A nanobody against the phosphocarrier protein HPr

The target was HPr from Chlamydiales, a small protein of the family that relays phosphoryl groups in the bacterial phosphotransferase system. The binding site lay mainly on two helical stretches, with their adjoining loops. The binder was a 113-residue nanobody, and residues are numbered sequentially along each chain rather than by an antibody convention. All structures and binding effects here came from computation, not measurement.

Target sequence: MKKFSFAVTVTSPQGLHTRPATFIVKLLKGFSSTVTFTFNGETVNAKSVMNILLLAADQNSKIEVTVEGSDADLLKESLIKVFEQGFMERCNGG

Starting nanobody: QVQLQESGGGLVQAGGSLRLSCAASGNIISKYTHGWYRQAPGKEREFVAAIAPFGYTLYADSVKGRFTISRDNAKNTVYLQMNSLKPEDTAVYYCASSYGGYWGQGTQVTVSS

Structure prediction before any mutation:
Amino acid sequence: MKKFSFAVTVTSPQGLHTRPATFIVKLLKGFSSTVTFTFNGETVNAKSVMNILLLAADQNSKIEVTVEGSDADLLKESLIKVFEQGFMERCNGG
Amino acid sequence: QVQLQESGGGLVQAGGSLRLSCAASGNIISKYTHGWYRQAPGKEREFVAAIAPFGYTLYADSVKGRFTISRDNAKNTVYLQMNSLKPEDTAVYYCASSYGGYWGQGTQVTVSS
């Protein structure tokens, strides 16, 4: 069981609006770890679209991500890549 | 509890290809994120690729365009197709699952120049 924190930066010009928030939740639901986002003193469970929207994080916001669980490392790598590459939705098999 | 077993490693010349398999003992491939890590001698383990339950794939920059992660849910198996292999790809490759945080025991890939 691992617990640690890392930072991600919002690169989307419109911030963490509904489309990126929905994509993030969809990704995170494939992991067993608990995960929270903290921004401007507000900490939320990141497996909820509404919770992510409540952060009101704009472009260039740095979000502290805290993960706890046995798959925390894989979650971290996956989430970092999604934030780095933008929030592109792609259906399996196209 | 679930076991992960990697296979498909071996010795290959630079520019060659290998396909790794990761067989899961439980019906978890369609429900959780799965990925590959690798560890070269004297280096820290590094992320290679992941596939989410909805089919989204992610790659480390060092392998993007050369490696492809895929899965066969009916066979409970995740694959890593490795093309255009380079000597720096030499490592023990590990399969990892978001179900319970399980890891395989690893399979050796050696790329000779």

In the starting model, the binder's CDR2 lay against target Phe23, Lys26, Gly30, Ser78 and Val82. CDR1 and CDR3 met the region around target Phe31, with CDR3 also reaching Ser70 and Asp71. Framework residues Tyr37 and Phe47 covered target Leu74 and Glu77, and binder Asp61 formed a salt bridge with target Lys81. Substitutions always refer to the binder, and each trial was compared with the parent sequence, the best design up to that point.

The first trial was Phe54Asn in CDR2, for which binding was expected to be far weaker than the parent's. The phenyl ring had rested against target Phe23 and Lys26, and the variant could not be placed reliably on the target. A small polar amide is probably a poor partner for an aromatic ring and the hydrocarbon stem of a lysine.

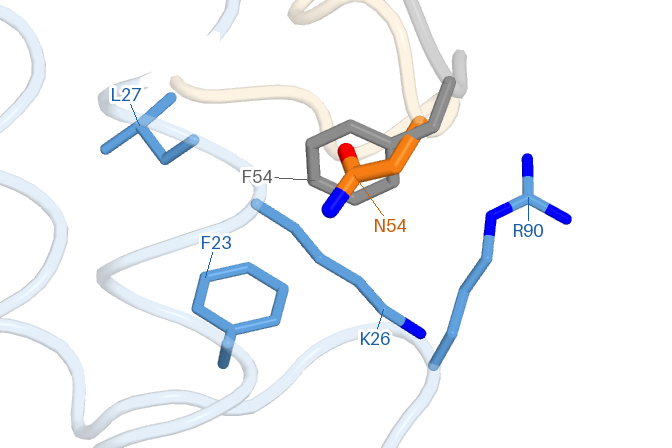
Phe54Asn near target Phe23, Lys26, Leu27 and Arg90, with the old side chain gray, the new one orange and target residues blue. These views use one predicted model apiece and draw its polar contacts as dashes; the discussion ignores those that don't recur across predictions.

In the second trial, Tyr59Ile/Ser98Asn greatly reduced predicted binding. Tyr59 in CDR2 had only grazed target Lys81 and Gln85, whereas Ser98 in CDR3 had touched target Phe31 and hydrogen-bonded to Ser32 and Asp71. No dependable complex emerged. The larger asparagine may have crowded this polar junction, although the pair was not separated.

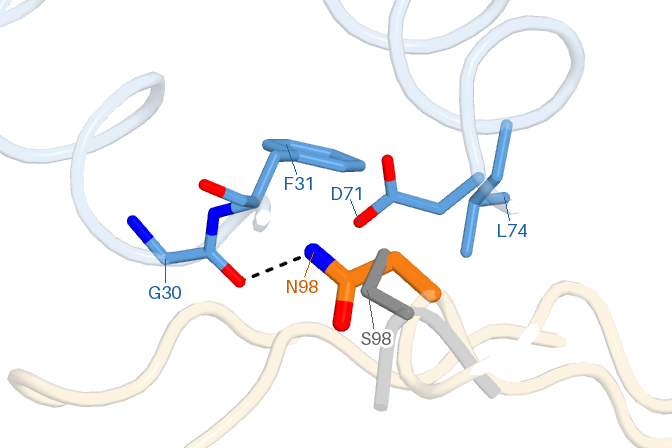
Ser98Asn beside target Gly30, Phe31, Asp71 and Leu74.

The third trial, Pro53His in CDR2, improved predicted binding. Proline had contacted only target Gly30. Histidine kept that contact, reached Leu27 and Lys29, and hydrogen-bonded to the backbone of Lys26. An imidazole offers both a flat surface and a hydrogen-bond donor, which plausibly suited this part of the helix. The variant became the parent sequence.

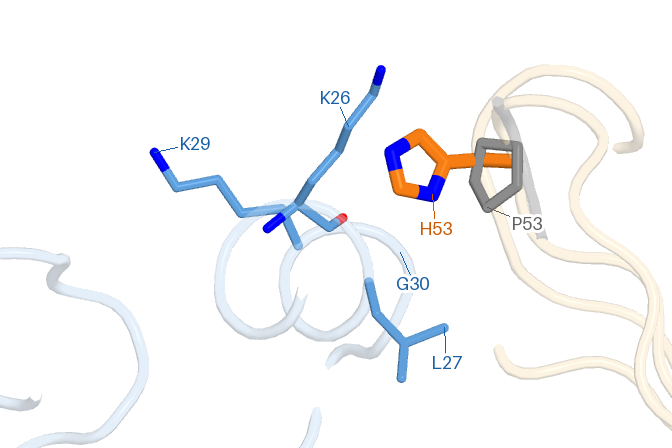
Pro53His with target Lys26, Leu27, Lys29 and Gly30.

For the next variant, Lys31Gln/Tyr59Ile/Ser97Gln, binding was expected to be stronger than the parent's. Binder position 31 in CDR1 lost its faint contact with target Gly30, position 97 in CDR3 remained marginal beside target Leu74, and Ile59 gained a backbone hydrogen bond to target Lys81.

The neighbors also shifted. Binder Ser98 exchanged its contacts with target Asp71 for a hydrogen bond to the Gly30 backbone, binder Thr33 lost its backbone pairing with Gly30, and binder Tyr99 engaged target Phe31 and Ser32. The benefit may therefore have been indirect. All three substitutions were carried forward, and the tolerance of Ile59 here cast suspicion on Asn98 in the second trial.

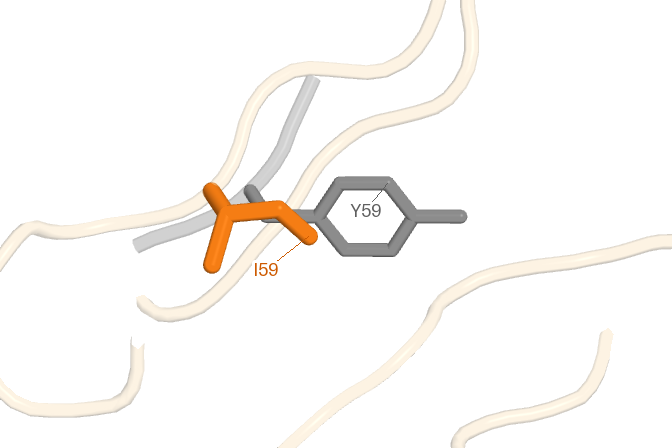
Tyr59Ile, with no target residue close enough to be drawn.

The fifth trial, the reversion Ile59Tyr, left predicted binding essentially unaltered. The backbone hydrogen bond to target Lys81 gave way to glancing contacts with Lys81 and Gln85. That bond thus seemed dispensable, and the preceding gain probably owed more to one or both glutamines. The parent sequence kept Ile59.

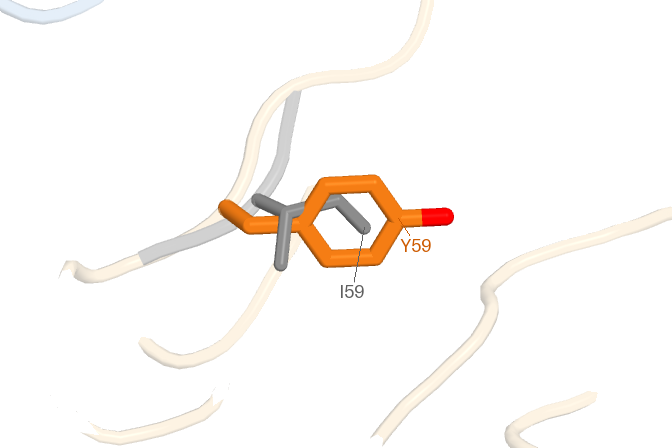
Ile59Tyr, with no target residue near enough to show.

Predicted binding was severely impaired in the sixth trial, Phe54His/Leu58Gln. Phe54 had covered target Phe23, Lys26 and Leu27, while Leu58, also in CDR2, had lain across target Ser78, Lys81 and Val82. The variant's placement was uncertain. Both substitutions made a hydrophobic contact more polar, so either could have been responsible.

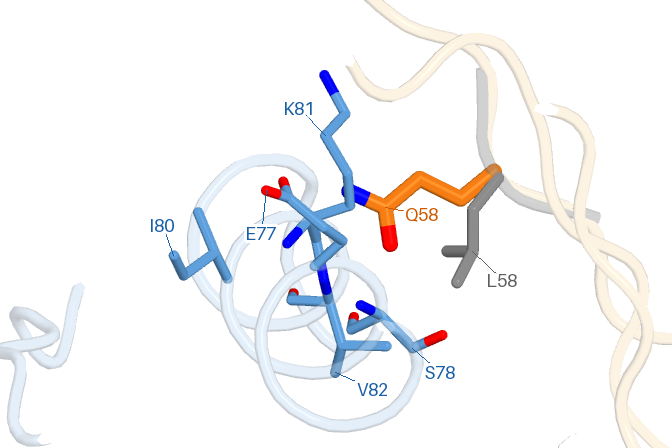
Leu58Gln laid onto the earlier design's pose, near target Glu77, Ser78, Ile80, Lys81 and Val82.

For His53Gly, the seventh trial, binding was expected to be weaker than the parent's. Glycine made no steady contact, giving up the hydrogen bond to target Lys26 and the contact with Leu27. Elsewhere, binder Tyr56 gained contact with target Val82, while binder Tyr37 lost a hydrogen bond to the backbone of target Asp73. Since histidine outperformed both proline and glycine, its side chain appeared to be doing useful work.

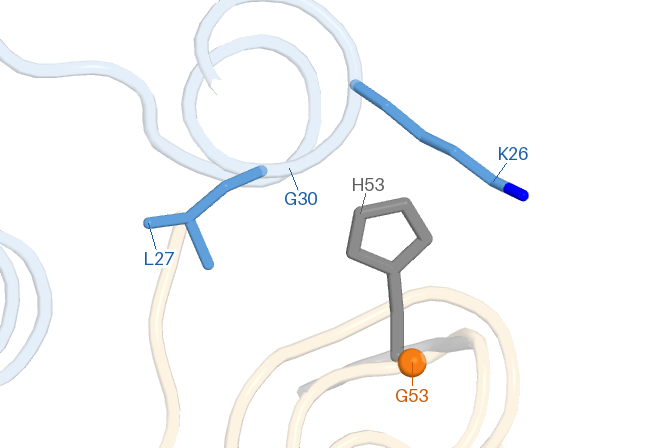
His53Gly beside target Lys26, Leu27 and Gly30.

In the eighth trial, Thr33Val/Ala52Asn sharply reduced predicted binding. Thr33 in CDR1 had contacted target Phe31 and Leu74, and Ala52 in CDR2 had just reached target Leu27. No trustworthy arrangement was found. Valine removed a hydroxyl with little change in shape, while asparagine brought an amide toward a nonpolar patch. The cost of burying that amide is one possible explanation.

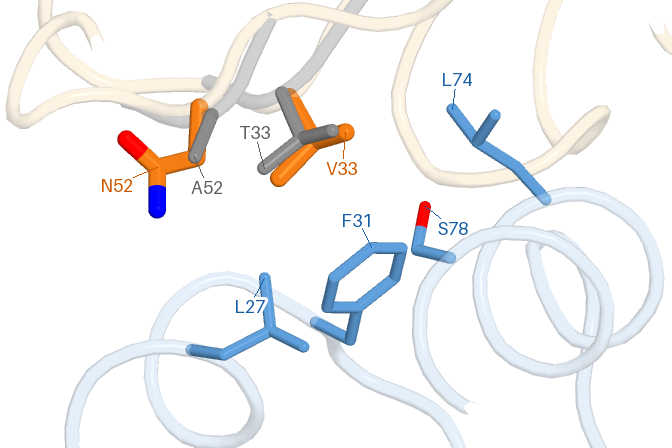
Thr33Val/Ala52Asn laid onto the earlier design's pose, with target Leu27, Phe31, Leu74 and Ser78.

The ninth variant, His53Tyr/Phe54Pro, was heavily impaired in predicted binding. These adjacent residues had together gripped target Phe23, Lys26 and Leu27, and without them the model settled on no clear complex. Tyrosine may have been unable to reproduce histidine's hydrogen bond, and proline both removed an aromatic ring and constrained the loop.

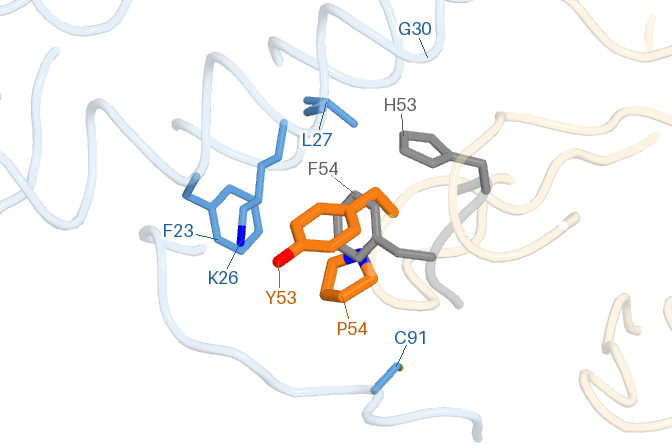
His53Tyr/Phe54Pro near target Phe23, Lys26, Leu27, Gly30 and Cys91.

For Leu58Trp/Ser98Thr/Gly100Phe, the tenth trial, binding was expected to fall far below the parent's. Leu58 had fitted against the target helix bearing Val82, Ser98 had bonded to the backbone of target Gly30, and Gly100 in CDR3 had skimmed target Ser70. The variant had no well-defined position. Every substitution added bulk, so crowding was plausible, though its location remained unknown.

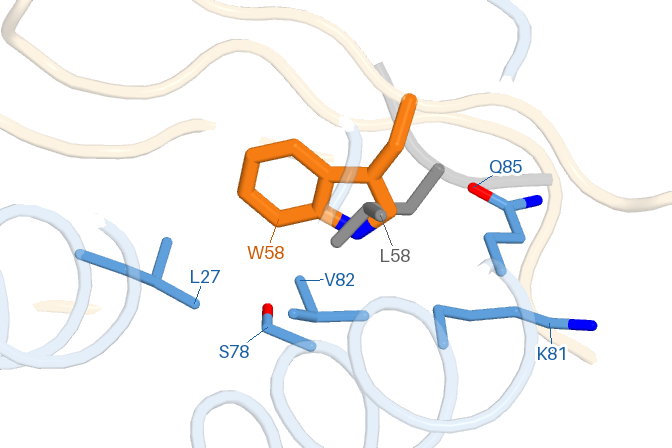
Leu58Trp with target Leu27, Ser78, Lys81, Val82 and Gln85.

In the eleventh trial, Thr33Asn/Ile59Val/Tyr99Phe greatly reduced predicted binding and left the complex unresolved. Ile59 had bonded to target Lys81 through its backbone, as had Tyr99 to target Ser32, Ser70 and Asp71, and their replacements could in principle do the same. Asn33 was perhaps the likelier cause, since it put an amide where threonine had met the hydrophobic target residues Phe31 and Leu74.

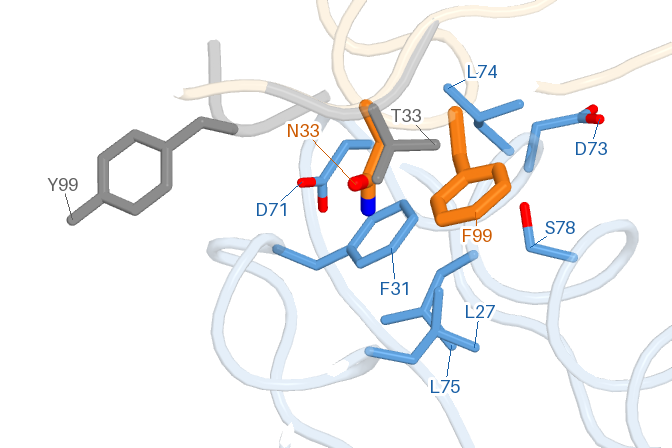
Thr33Asn and Tyr99Phe laid onto the earlier design's pose, near target Leu27, Phe31, Asp71, Asp73, Leu74, Leu75 and Ser78.

Predicted binding was badly impaired in the twelfth trial, Phe54Tyr/Tyr56Lys. Both original CDR2 rings had leaned on target Phe23, and no reliable placement survived their replacement. Tyr54 added a hydroxyl at a largely nonpolar contact, while Lys56 exchanged a ring for a flexible, charged chain. Their separate effects could not be told apart.

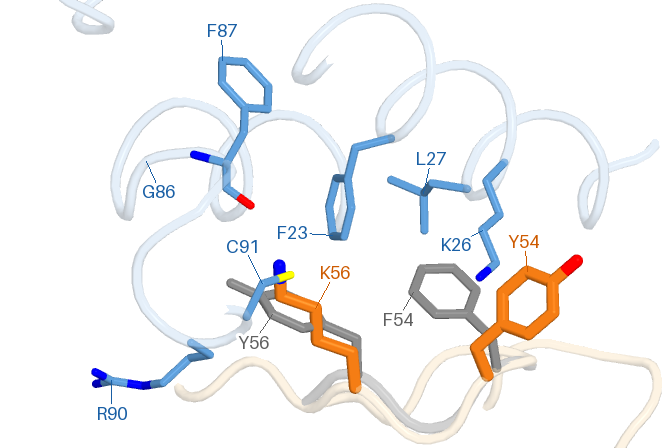
Phe54Tyr/Tyr56Lys laid onto the earlier design's pose, with target Phe23, Lys26, Leu27, Gly86, Phe87, Arg90 and Cys91.

For Phe54Leu, the thirteenth trial, binding was expected to be much weaker than the parent's. The contacts with target Phe23, Lys26 and Leu27 gave way to an uncertain complex, even though leucine is hydrophobic. Taken with Phe54Asn, this suggested that the position depended on the size and flat shape of the phenyl ring as well as its nonpolar character.

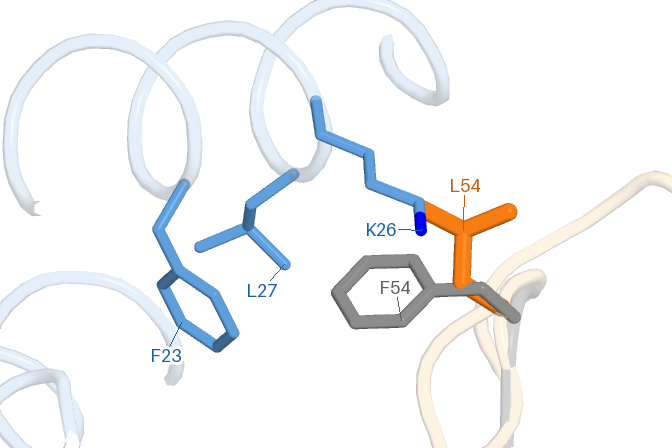
Phe54Leu laid onto the earlier design's pose, beside target Phe23, Lys26 and Leu27.

In the fourteenth trial, Thr33Pro/Ala52Met boosted predicted binding. Alanine had scarcely reached target Leu27, but methionine extended across Leu27, Phe31 and Ser78. Pro33 kept contact with target Phe31 and traded Leu74 for Gly30, while binder Ser98 regained contact with target Asp71. The flexible methionine may have filled space between the helices, and proline may have stiffened CDR1. Neither was tested alone, and both entered the parent sequence.

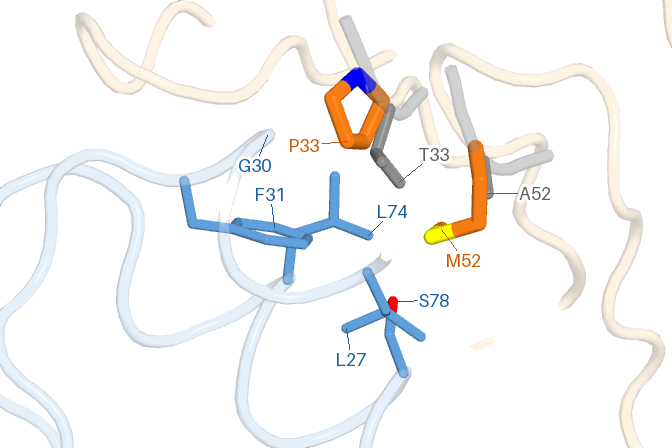
Thr33Pro/Ala52Met with target Leu27, Gly30, Phe31, Leu74 and Ser78.

The fifteenth variant, Leu58Ile/Gly101Leu, was greatly impaired in predicted binding and could not be positioned with confidence. Leu58 had contacted target Ser78, Lys81 and Val82, while Gly101 in CDR3 had only brushed target Ser70 and Asp71. Isoleucine branches closer to the backbone and might have fitted less well. Alternatively, CDR3 may have needed glycine's small size or conformational freedom.

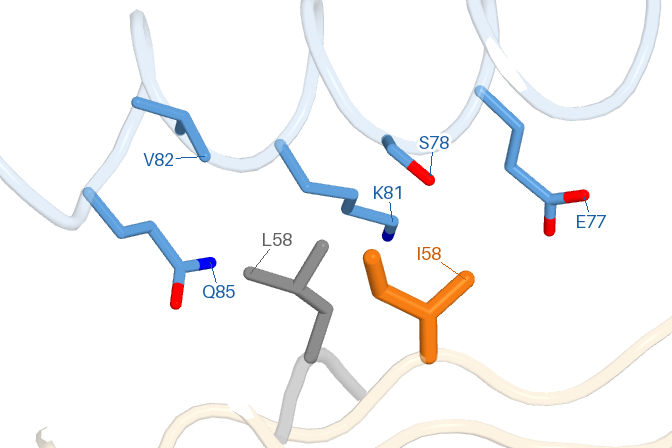
Leu58Ile near target Glu77, Ser78, Lys81, Val82 and Gln85.

For Tyr56Met/Gly101Asp, the sixteenth trial, binding was expected to be far weaker than the parent's. Tyr56 by now touched target Phe23 and Met88 and hydrogen-bonded to Gln85, a dual role that methionine is poorly equipped to fill. Asp101 introduced negative charge where glycine had lain near target Asp71. Either change could explain why no stable placement was found.

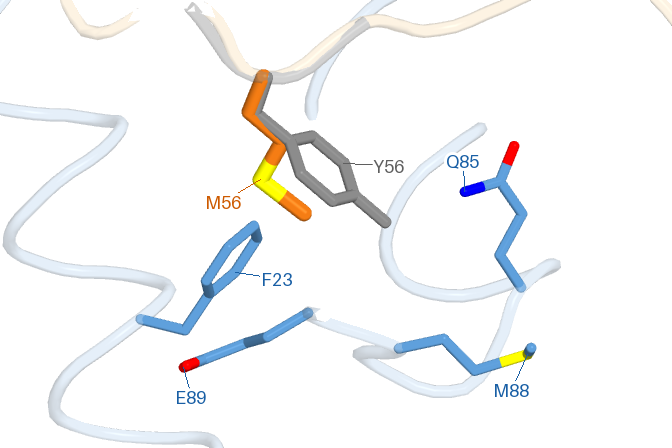
Tyr56Met laid onto the earlier design's pose, with target Phe23, Gln85, Met88 and Glu89.

In the seventeenth trial, Met52Ser/Phe54Asp drastically reduced predicted binding. The original side chains had together covered target Phe23, Lys26, Leu27, Phe31 and Ser78, and their shorter, polar replacements yielded no credible complex. Any attraction between aspartate and target Lys26 apparently could not repay the lost hydrophobic surface.

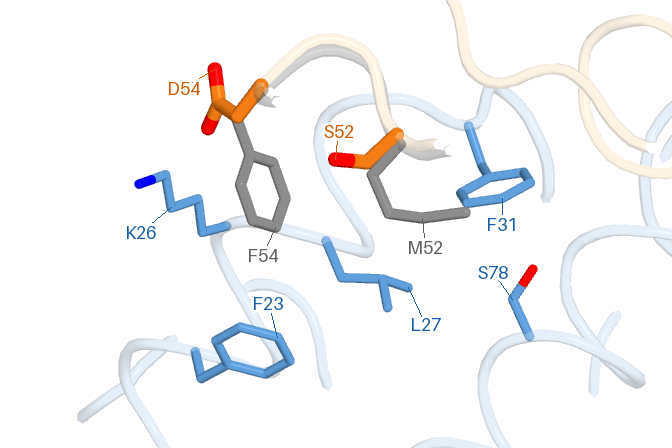
Met52Ser/Phe54Asp laid onto the earlier design's pose, near target Phe23, Lys26, Leu27, Phe31 and Ser78.

Predicted binding was strongly impaired in the eighteenth trial, Leu58Thr/Ile59Trp/Gly100Asn. Thr58 kept contact with target Lys81 but lost Ser78 and Val82. Trp59 touched target Arg90 in place of the backbone bond to Lys81, and Asn100, like glycine, only skirted target Ser70. Binder Phe47, Tyr56 and Thr57 gained contacts with target Leu74, Val82 and Arg90, respectively, while binder Tyr37 lost target Glu77. The reduced coverage at position 58 may have mattered, but these mixed changes did not fully explain so large a decline.

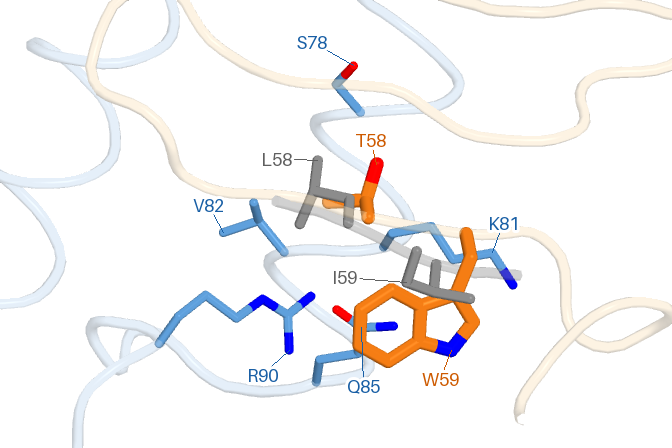
Leu58Thr/Ile59Trp with target Ser78, Lys81, Val82, Gln85 and Arg90.

For Tyr99His, the nineteenth trial, binding was expected to be on par with the parent's. Histidine lost the contacts with target Gly30 and Phe31 but still touched Ser32 and preserved the backbone hydrogen bonds to Ser32, Ser70 and Asp71. This CDR3 position therefore seemed to act mainly through its backbone. The parent sequence kept tyrosine.

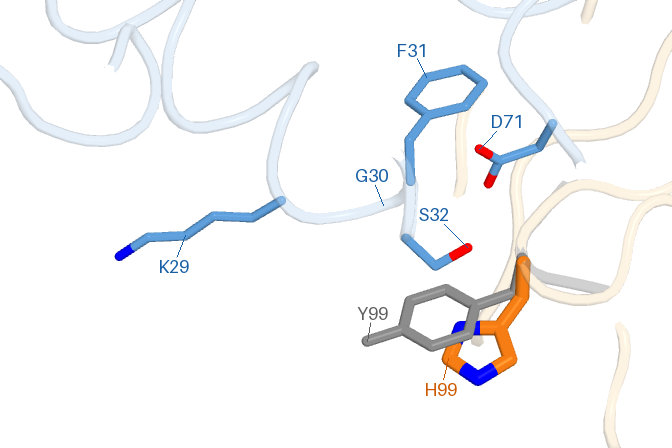
Tyr99His beside target Lys29, Gly30, Phe31, Ser32 and Asp71.

The best design overall came from the fourteenth trial and carried Lys31Gln/Thr33Pro/Ala52Met/Pro53His/Tyr59Ile/Ser97Gln. It was predicted to bind far better than the starting nanobody, and its interface was modelled with confidence.

Final nanobody: QVQLQESGGGLVQAGGSLRLSCAASGNIISQYPHGWYRQAPGKEREFVAAIMHFGYTLIADSVKGRFTISRDNAKNTVYLQMNSLKPEDTAVYYCAQSYGGYWGQGTQVTVSS

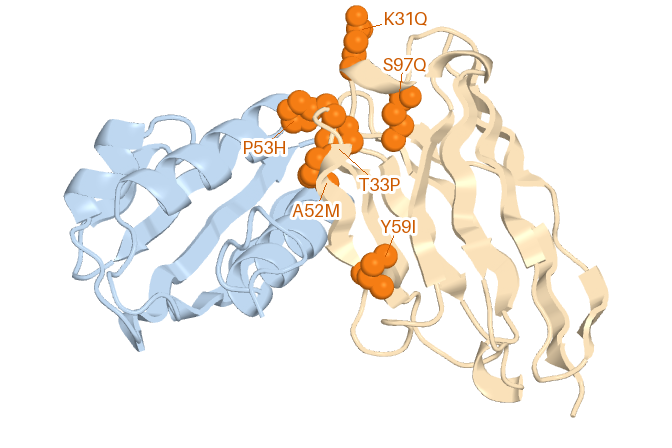
The whole final complex, with the target pale blue, the binder pale orange and side chains that differ from the start as orange spheres.

Against this target, the predictions favored a closely fitted, largely hydrophobic CDR2 surface. The clearest preferences were for phenylalanine at binder position 54, against target Phe23, Lys26 and Leu27, and histidine at 53, bonding to the Lys26 backbone. Evidence from combined substitutions supported methionine at 52 with proline at 33 around target Phe31, tyrosine at 56 between target Phe23 and Gln85, and leucine at 58 over target Val82.

In CDR3, the predictions favored a small serine at 98 and glycines at 100 and 101, flanking the backbone hydrogen bonds of position 99. That position accepted tyrosine or histidine, just as 59 accepted isoleucine or tyrosine. The framework contacts of Tyr37, Phe47 and Asp61 persisted, as did a place at the interface for Arg45, finally paired with target Asp73, but none was tested. The changes to avoid, on these predictions, were replacing Phe54, putting small polar or charged groups at the hydrophobic contacts, and adding bulk at the compact CDR3 positions.